Swaps in a minibinder against a KTSC domain-containing protein

The target is the KTSC domain-containing protein from Ruminococcus sp. AM42-11, shown here perhaps as a single domain: MKKVYIKFLFITKKVECYKINKRIKDVFNSAVYDQNRRISMAMMEGKKHTTFIFANDEYYFNPWNTYKKQYRQILFDMGMKYYKRYKIDGDKISWD

The starting design, a 90-residue minibinder and the first reference: DEDKKELIKEKSKAYIEIFKDLKSDLKEEKKKLEKLIEKIAKAKDGDEKKKELIKQFKEAYEEIIEALKLLDEAIKVLIEIIKELADDDQ

Structures and outcomes here are all computed by a structure prediction model, not measured, and real binding may differ.

What happens when a candidate carries I8M+Y15D, two swaps in helix 1 of the binder?

Prediction: The candidate is predicted to bind far more weakly, so the reference stays as it is. In the reference, I8 lies against the target's Y5 and F8, and Y15 against its F8 and T12. The model settles on no reliable pose for the candidate, so there are no new contacts to read, and the pair doesn't show which swap matters more.

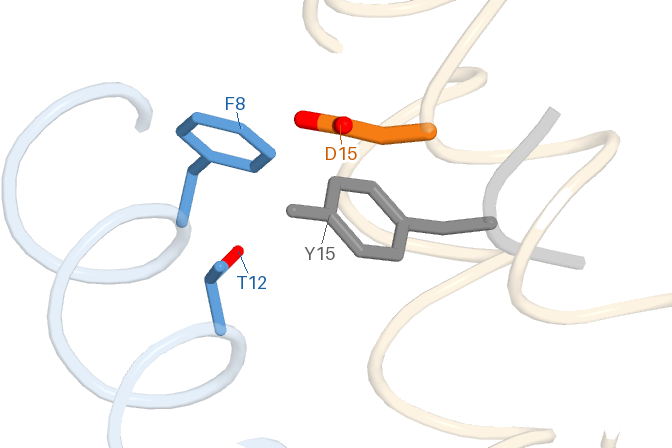
Close-up of Y15D, with the old side chain gray, the new one orange, and the target's F8 and T12 blue. Throughout, dashed lines are the polar contacts of just the one model drawn; the text follows the consensus of the predictions, so the two can differ.

Does the picture change if L22Y, further along helix 1, joins the same two swaps to make I8M+Y15D+L22Y?

Prediction: This candidate, too, is predicted to bind far more weakly than the unchanged reference. L22 rests on the target's K19 in the reference, but what Y22 would do there can't be read, because the pose is again unreliable. All that can be said is that adding a tyrosine at 22 does not rescue the other two swaps.

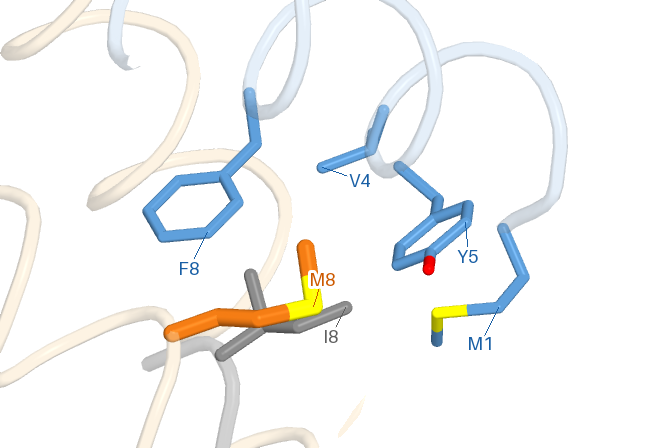
Close-up of I8M, with the target's M1, V4, Y5 and F8.

What about I8L in helix 1 together with A67I in helix 2?

Prediction: The pair is predicted to bind more weakly, and the reference is kept. I8 packs against the target's Y5 and F8, while the small A67 sits against its Y18. Isoleucine is much bulkier than alanine, so crowding near Y18 is one possible reason, but the pose is too uncertain to confirm it or to clear I8L.

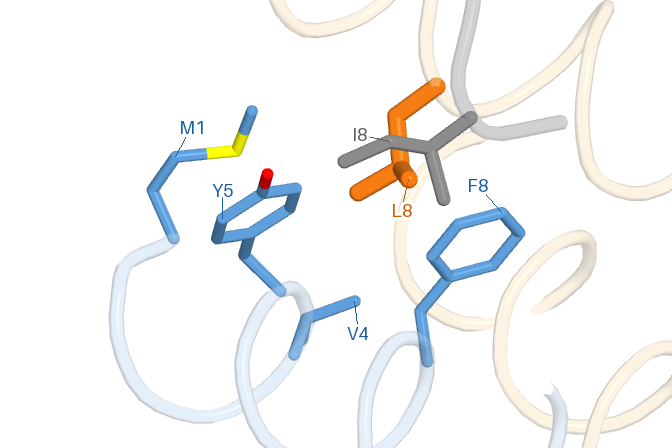
Close-up of I8L, with the target's M1, V4, Y5 and F8.

How does K4Y+I81T+L85D fare, with one swap near the start of helix 1 and two near the end of helix 2?

Prediction: It is predicted to bind far more weakly, and the reference doesn't change. K4 has no steady contact to lose. I81, however, covers the target's V4, K7 and F8, and L85 covers V4. Threonine is smaller and more polar, and aspartate is charged, so the likely cause is a loss of greasy contact, though the three swaps are not separated and no dependable pose emerges.

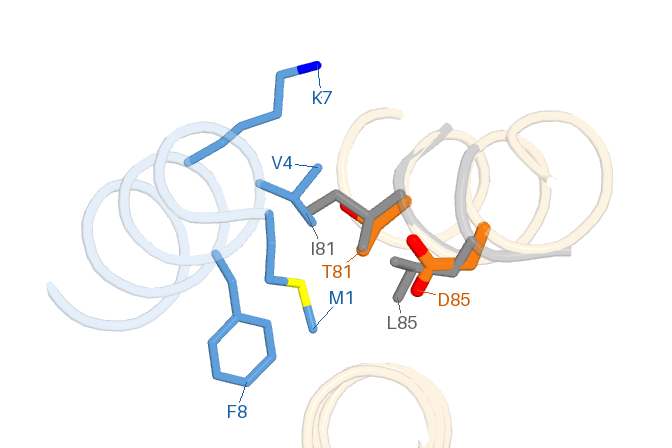
Close-up of I81T and L85D laid onto the earlier design's pose, with the target's M1, V4, K7 and F8.

Can helix 1 take Y15N+F19E+L26M?

Prediction: The candidate is predicted to bind about as tightly as the reference, which is retained. N15 keeps only a light touch on the target's F8 and T12, as expected from a smaller side chain. E19 still lies against V15, as F19 did, and M26 keeps a slight contact with Y18 but not with K22. Elsewhere, the binder's E84 gains contact with the target's V4 while L71 loses V15, so gains and losses may roughly cancel.

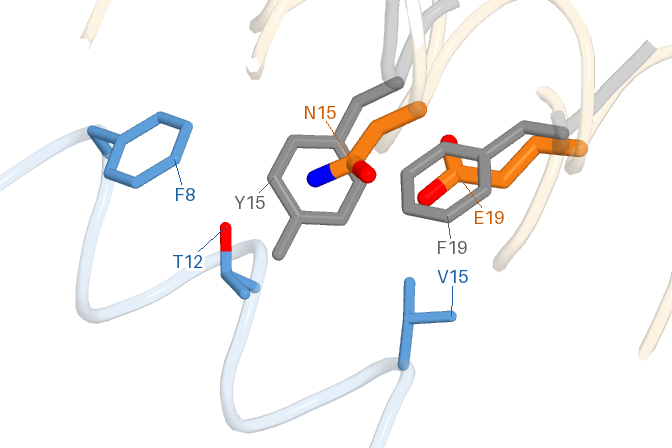
Close-up of Y15N and F19E, with the target's F8, T12 and V15.

What does D1S+L26D+A41E do, with swaps in the first loop, the middle of helix 1 and its far end?

Prediction: Binding is predicted to be far weaker, and the reference stands. The old residues do little at the interface: D1 grazes the target's M1, L26 grazes Y18 and K22, and A41 has no steady contact. Such small contacts don't explain so large a drop, and the candidate has no trustworthy pose that might.

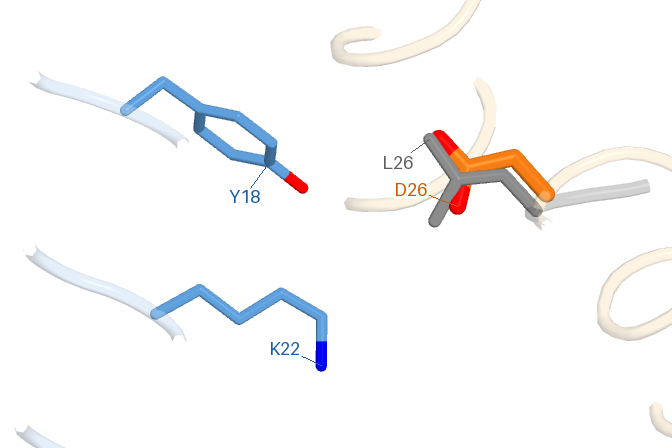
Close-up of L26D, with the target's Y18 and K22.

Do the mild-looking swaps L70I+A74V+L85M, all in helix 2, suit the target?

Prediction: They are predicted to bind far more weakly together, leaving the reference in place. L70 lies against the target's K14, V15 and Y18, A74 against I11, and L85 against V4. Every replacement is still hydrophobic, so polarity can't be the reason. The contacts leave the result unexplained, as the model finds no firm pose.

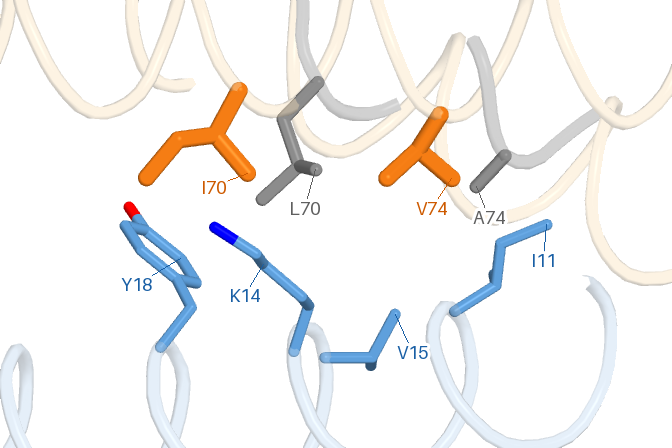
Close-up of L70I and A74V, with the target's I11, K14, V15 and Y18.

What follows from F19L+L22Y in helix 1 with L70N in helix 2?

Prediction: The trio is predicted to bind more tightly, and all three swaps carry forward in a new reference. L19 holds the target's V15 and adds Y18. Y22 reaches Y18, K19 and K22, where L22 met only K19, probably because tyrosine is larger. N70 keeps just a light touch on Y18. The pose also shifts: D25 and E29 form salt bridges with K22 and K25, while A67, L71 and E73 lose contacts. No single swap can claim the gain.

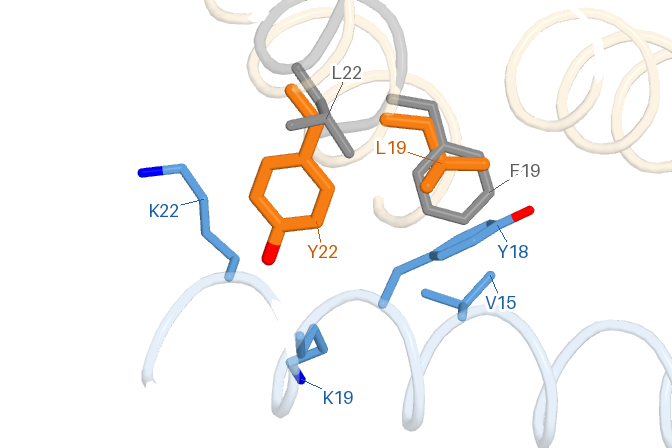
Close-up of L22Y and F19L, the old binder laid onto the new pose, with the target's V15, Y18, K19 and K22.

With that new reference, what does K5M+K9E in helix 1 plus E84L in helix 2 do?

Prediction: This candidate is predicted to bind far more weakly, so the reference holds. K5 only brushes the target's M1, and K9 has no steady contact. E84 does more, lying against V4 and forming a salt bridge with K7. Leucine has no charge to offer that lysine, which may contribute, but the pose is unclear and the swaps are not isolated.

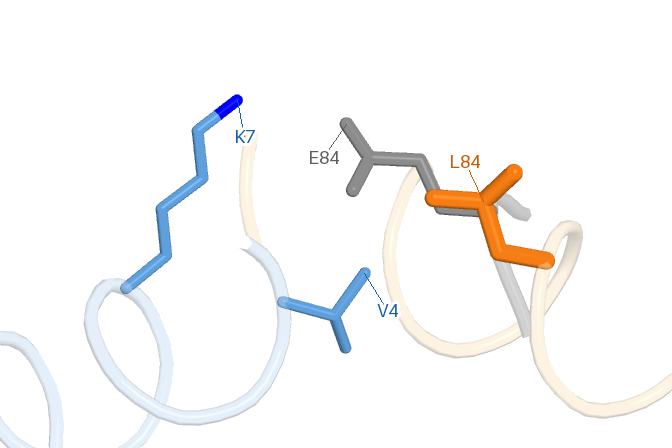
Close-up of E84L, with the target's V4 and K7.

How does I8M in helix 1 perform beside D88L near the end of helix 2?

Prediction: The pair is predicted to bind more tightly and becomes the reference, with both swaps kept. M8 stays on the target's Y5 and F8, just as I8 did. D88 barely met M1, whereas L88 packs against it, a plausible gain since both side chains are hydrophobic. The binder's Y15 loses its contact with F8, evidently at no great cost.

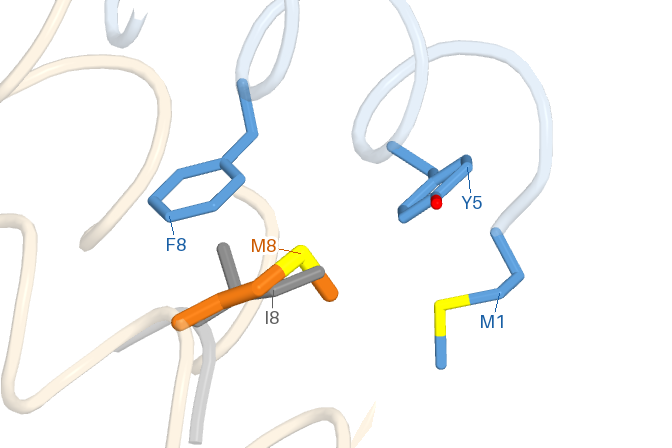
Close-up of I8M, with the target's M1, Y5 and F8.

What comes of D1S in the first loop with Q56D and L71Y in helix 2?

Prediction: Tighter binding is predicted, and the three swaps enter the reference. S1 touches the target's M1 as lightly as D1 did, and Y71 stays on Y18 as L71 did. The clearest change is at 56, where glutamine only grazed K84 and aspartate forms salt bridges with K84 and R85. Opposite charges probably help, though the swaps come as a set. E52 also gains a backbone hydrogen bond to R85, and Y15 a contact with E16, while Y22 lets go of Y18.

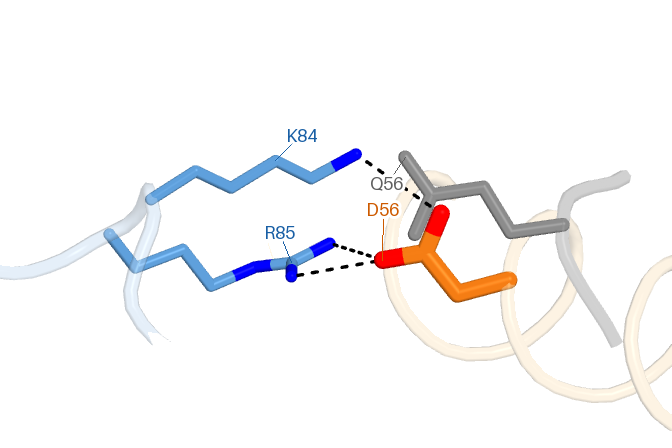
Close-up of Q56D, with the target's K84 and R85.

Do two lysine-to-leucine swaps, K4L in helix 1 and K49L in helix 2, make a difference?

Prediction: The candidate is predicted to bind about equally tightly, and the reference is not replaced. L4 packs against the target's M1 and Y5, where K4 only skimmed M1. L49 lightly touches R85, where K49 had no steady contact. The added hydrophobic contact seems to bring no clear benefit.

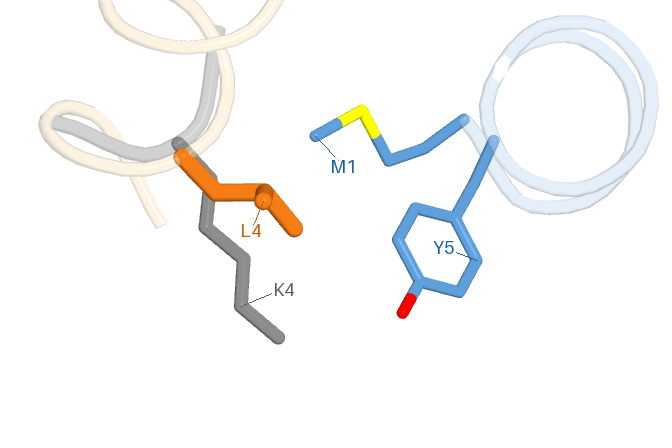
Close-up of K4L, with the target's M1 and Y5.

What happens with K5R+S12F, both in helix 1?

Prediction: It is predicted to bind far more weakly, and the reference survives. K5 lies against the target's M1, and S12 slightly touches F8. Phenylalanine is much larger than serine, so it may not fit there, but without a reliable pose that remains a guess, and K5R could share the blame.

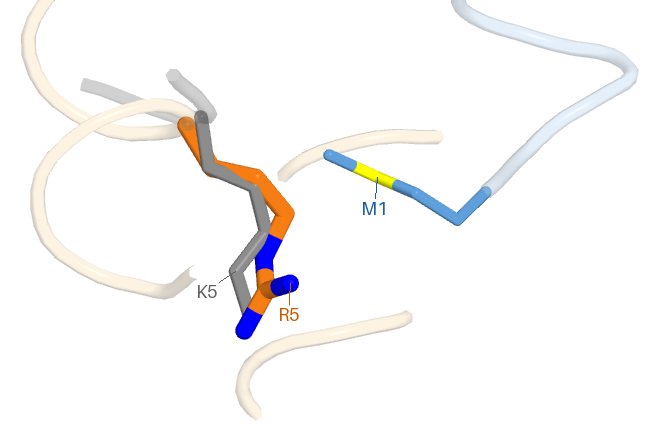
Close-up of K5R laid onto the earlier design's pose, with the target's M1.

Can Y15D in helix 1 work in this reference, alongside K44P in the loop between the helices?

Prediction: The two are predicted to bind about as well as the reference, which is kept. Y15 packs on the target's T12, V15 and E16 and hydrogen-bonds to E16. D15 keeps V15 and gains a salt bridge with K19, but its negative charge sits close to that of E16, so attraction and repulsion may balance. Position 44 has no steady contact either way.

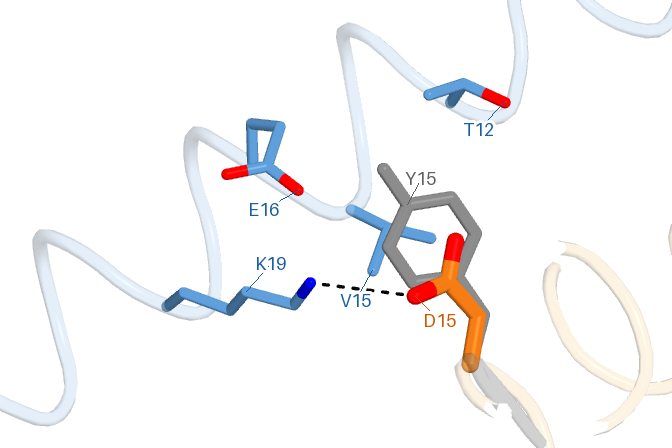
Close-up of Y15D, with the target's T12, V15, E16 and K19.

What is the effect of K5R in helix 1 with D56E+A74Q in helix 2?

Prediction: Weaker binding is predicted, and the reference stays. Yet R5 still packs on the target's M1, E56 keeps the salt bridges with K84 and R85, and Q74 makes fuller contact with I11, K14 and Y18 than A74 did. The contacts therefore don't account for the loss.

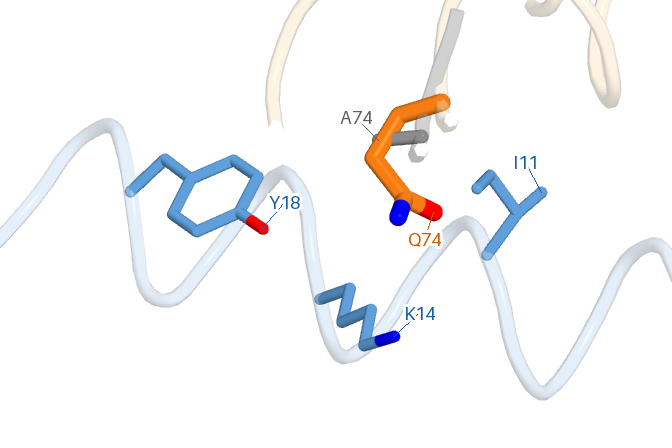
Close-up of A74Q, with the target's I11, K14 and Y18.

How does the reference respond to E63K+I79E+K83Q, all in helix 2?

Prediction: The candidate is predicted to bind with about the same strength, so nothing carries forward. None of the three old residues has a steady contact in this reference, and neither E79 nor Q83 makes one. K63 comes close to the target's K81, a pairing of like charges that offers no obvious advantage.

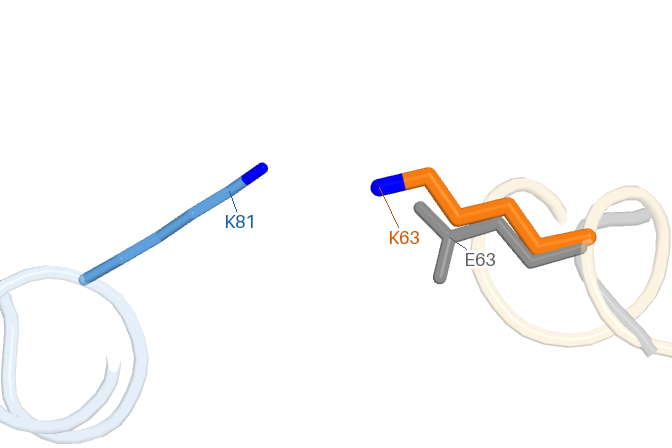
Close-up of E63K, with the target's K81.

And if E63K is paired with K4L in helix 1 instead?

Prediction: This candidate is predicted to bind about as tightly as the reference, which remains unchanged. L4 packs on the target's Y5, where K4 only lightly touched M1, while K63 again sits near K81 with the same charge. One added hydrophobic contact does not visibly shift the result.

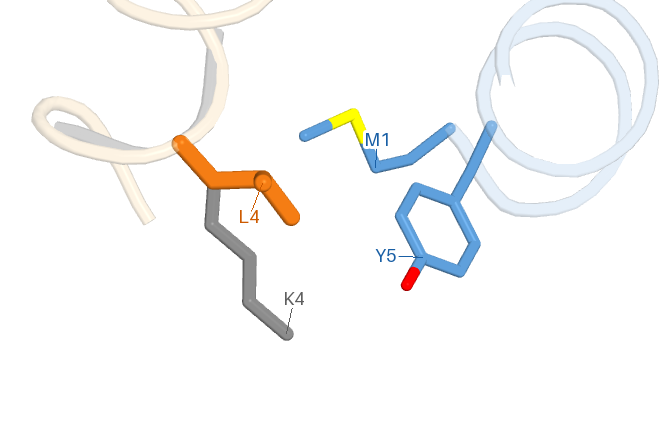
Close-up of K4L, with the target's M1 and Y5.

The overall best is therefore the reference carrying D1S, I8M, F19L, L22Y, Q56D, L70N, L71Y and D88L, predicted to bind far more tightly than the starting design: SEDKKELMKEKSKAYIEILKDYKSDLKEEKKKLEKLIEKIAKAKDGDEKKKELIKDFKEAYEEIIEALKNYDEAIKVLIEIIKELADLDQ

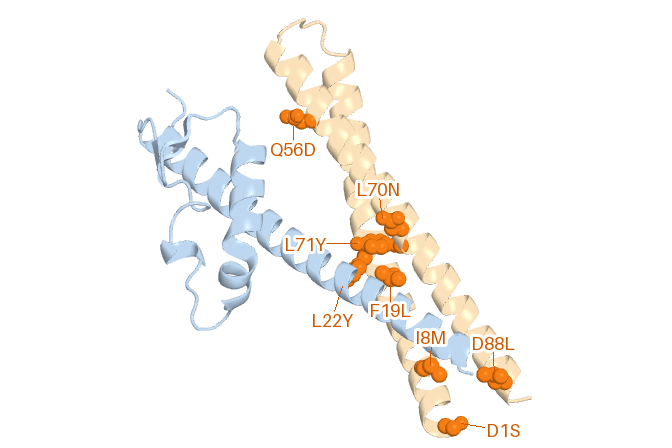
The whole final complex, with the target pale blue, the binder pale orange, and the side chains that differ from the start shown as orange spheres.

What does this target want from a binder? The predictions favor two helices with hydrophobic side chains facing the target's own. In helix 1, M8 covers M1, Y5 and F8, L19 covers V15, and Y22 lies along K19 and K22. In helix 2, V77, L78, I81 and L85 cover V4, K7, F8 and I11, L88 meets M1, and Y71 meets Y18. Around them, the target's many lysines and its R85 favor acidic partners: D25, E29, E52, D56, E80 and E84 all form salt bridges.

The predictions advise against polar or charged swaps at 81 and 85, and against losing the acid at 84, though each was tried only in a group. Swaps at K5 and A74 appear only in weaker candidates, also never alone, so both are best left as they are. Position 15 is more forgiving: N or D there can hold level, yet D fails alongside I8M in the starting design. Extra contacts are no guarantee either, as K4L shows.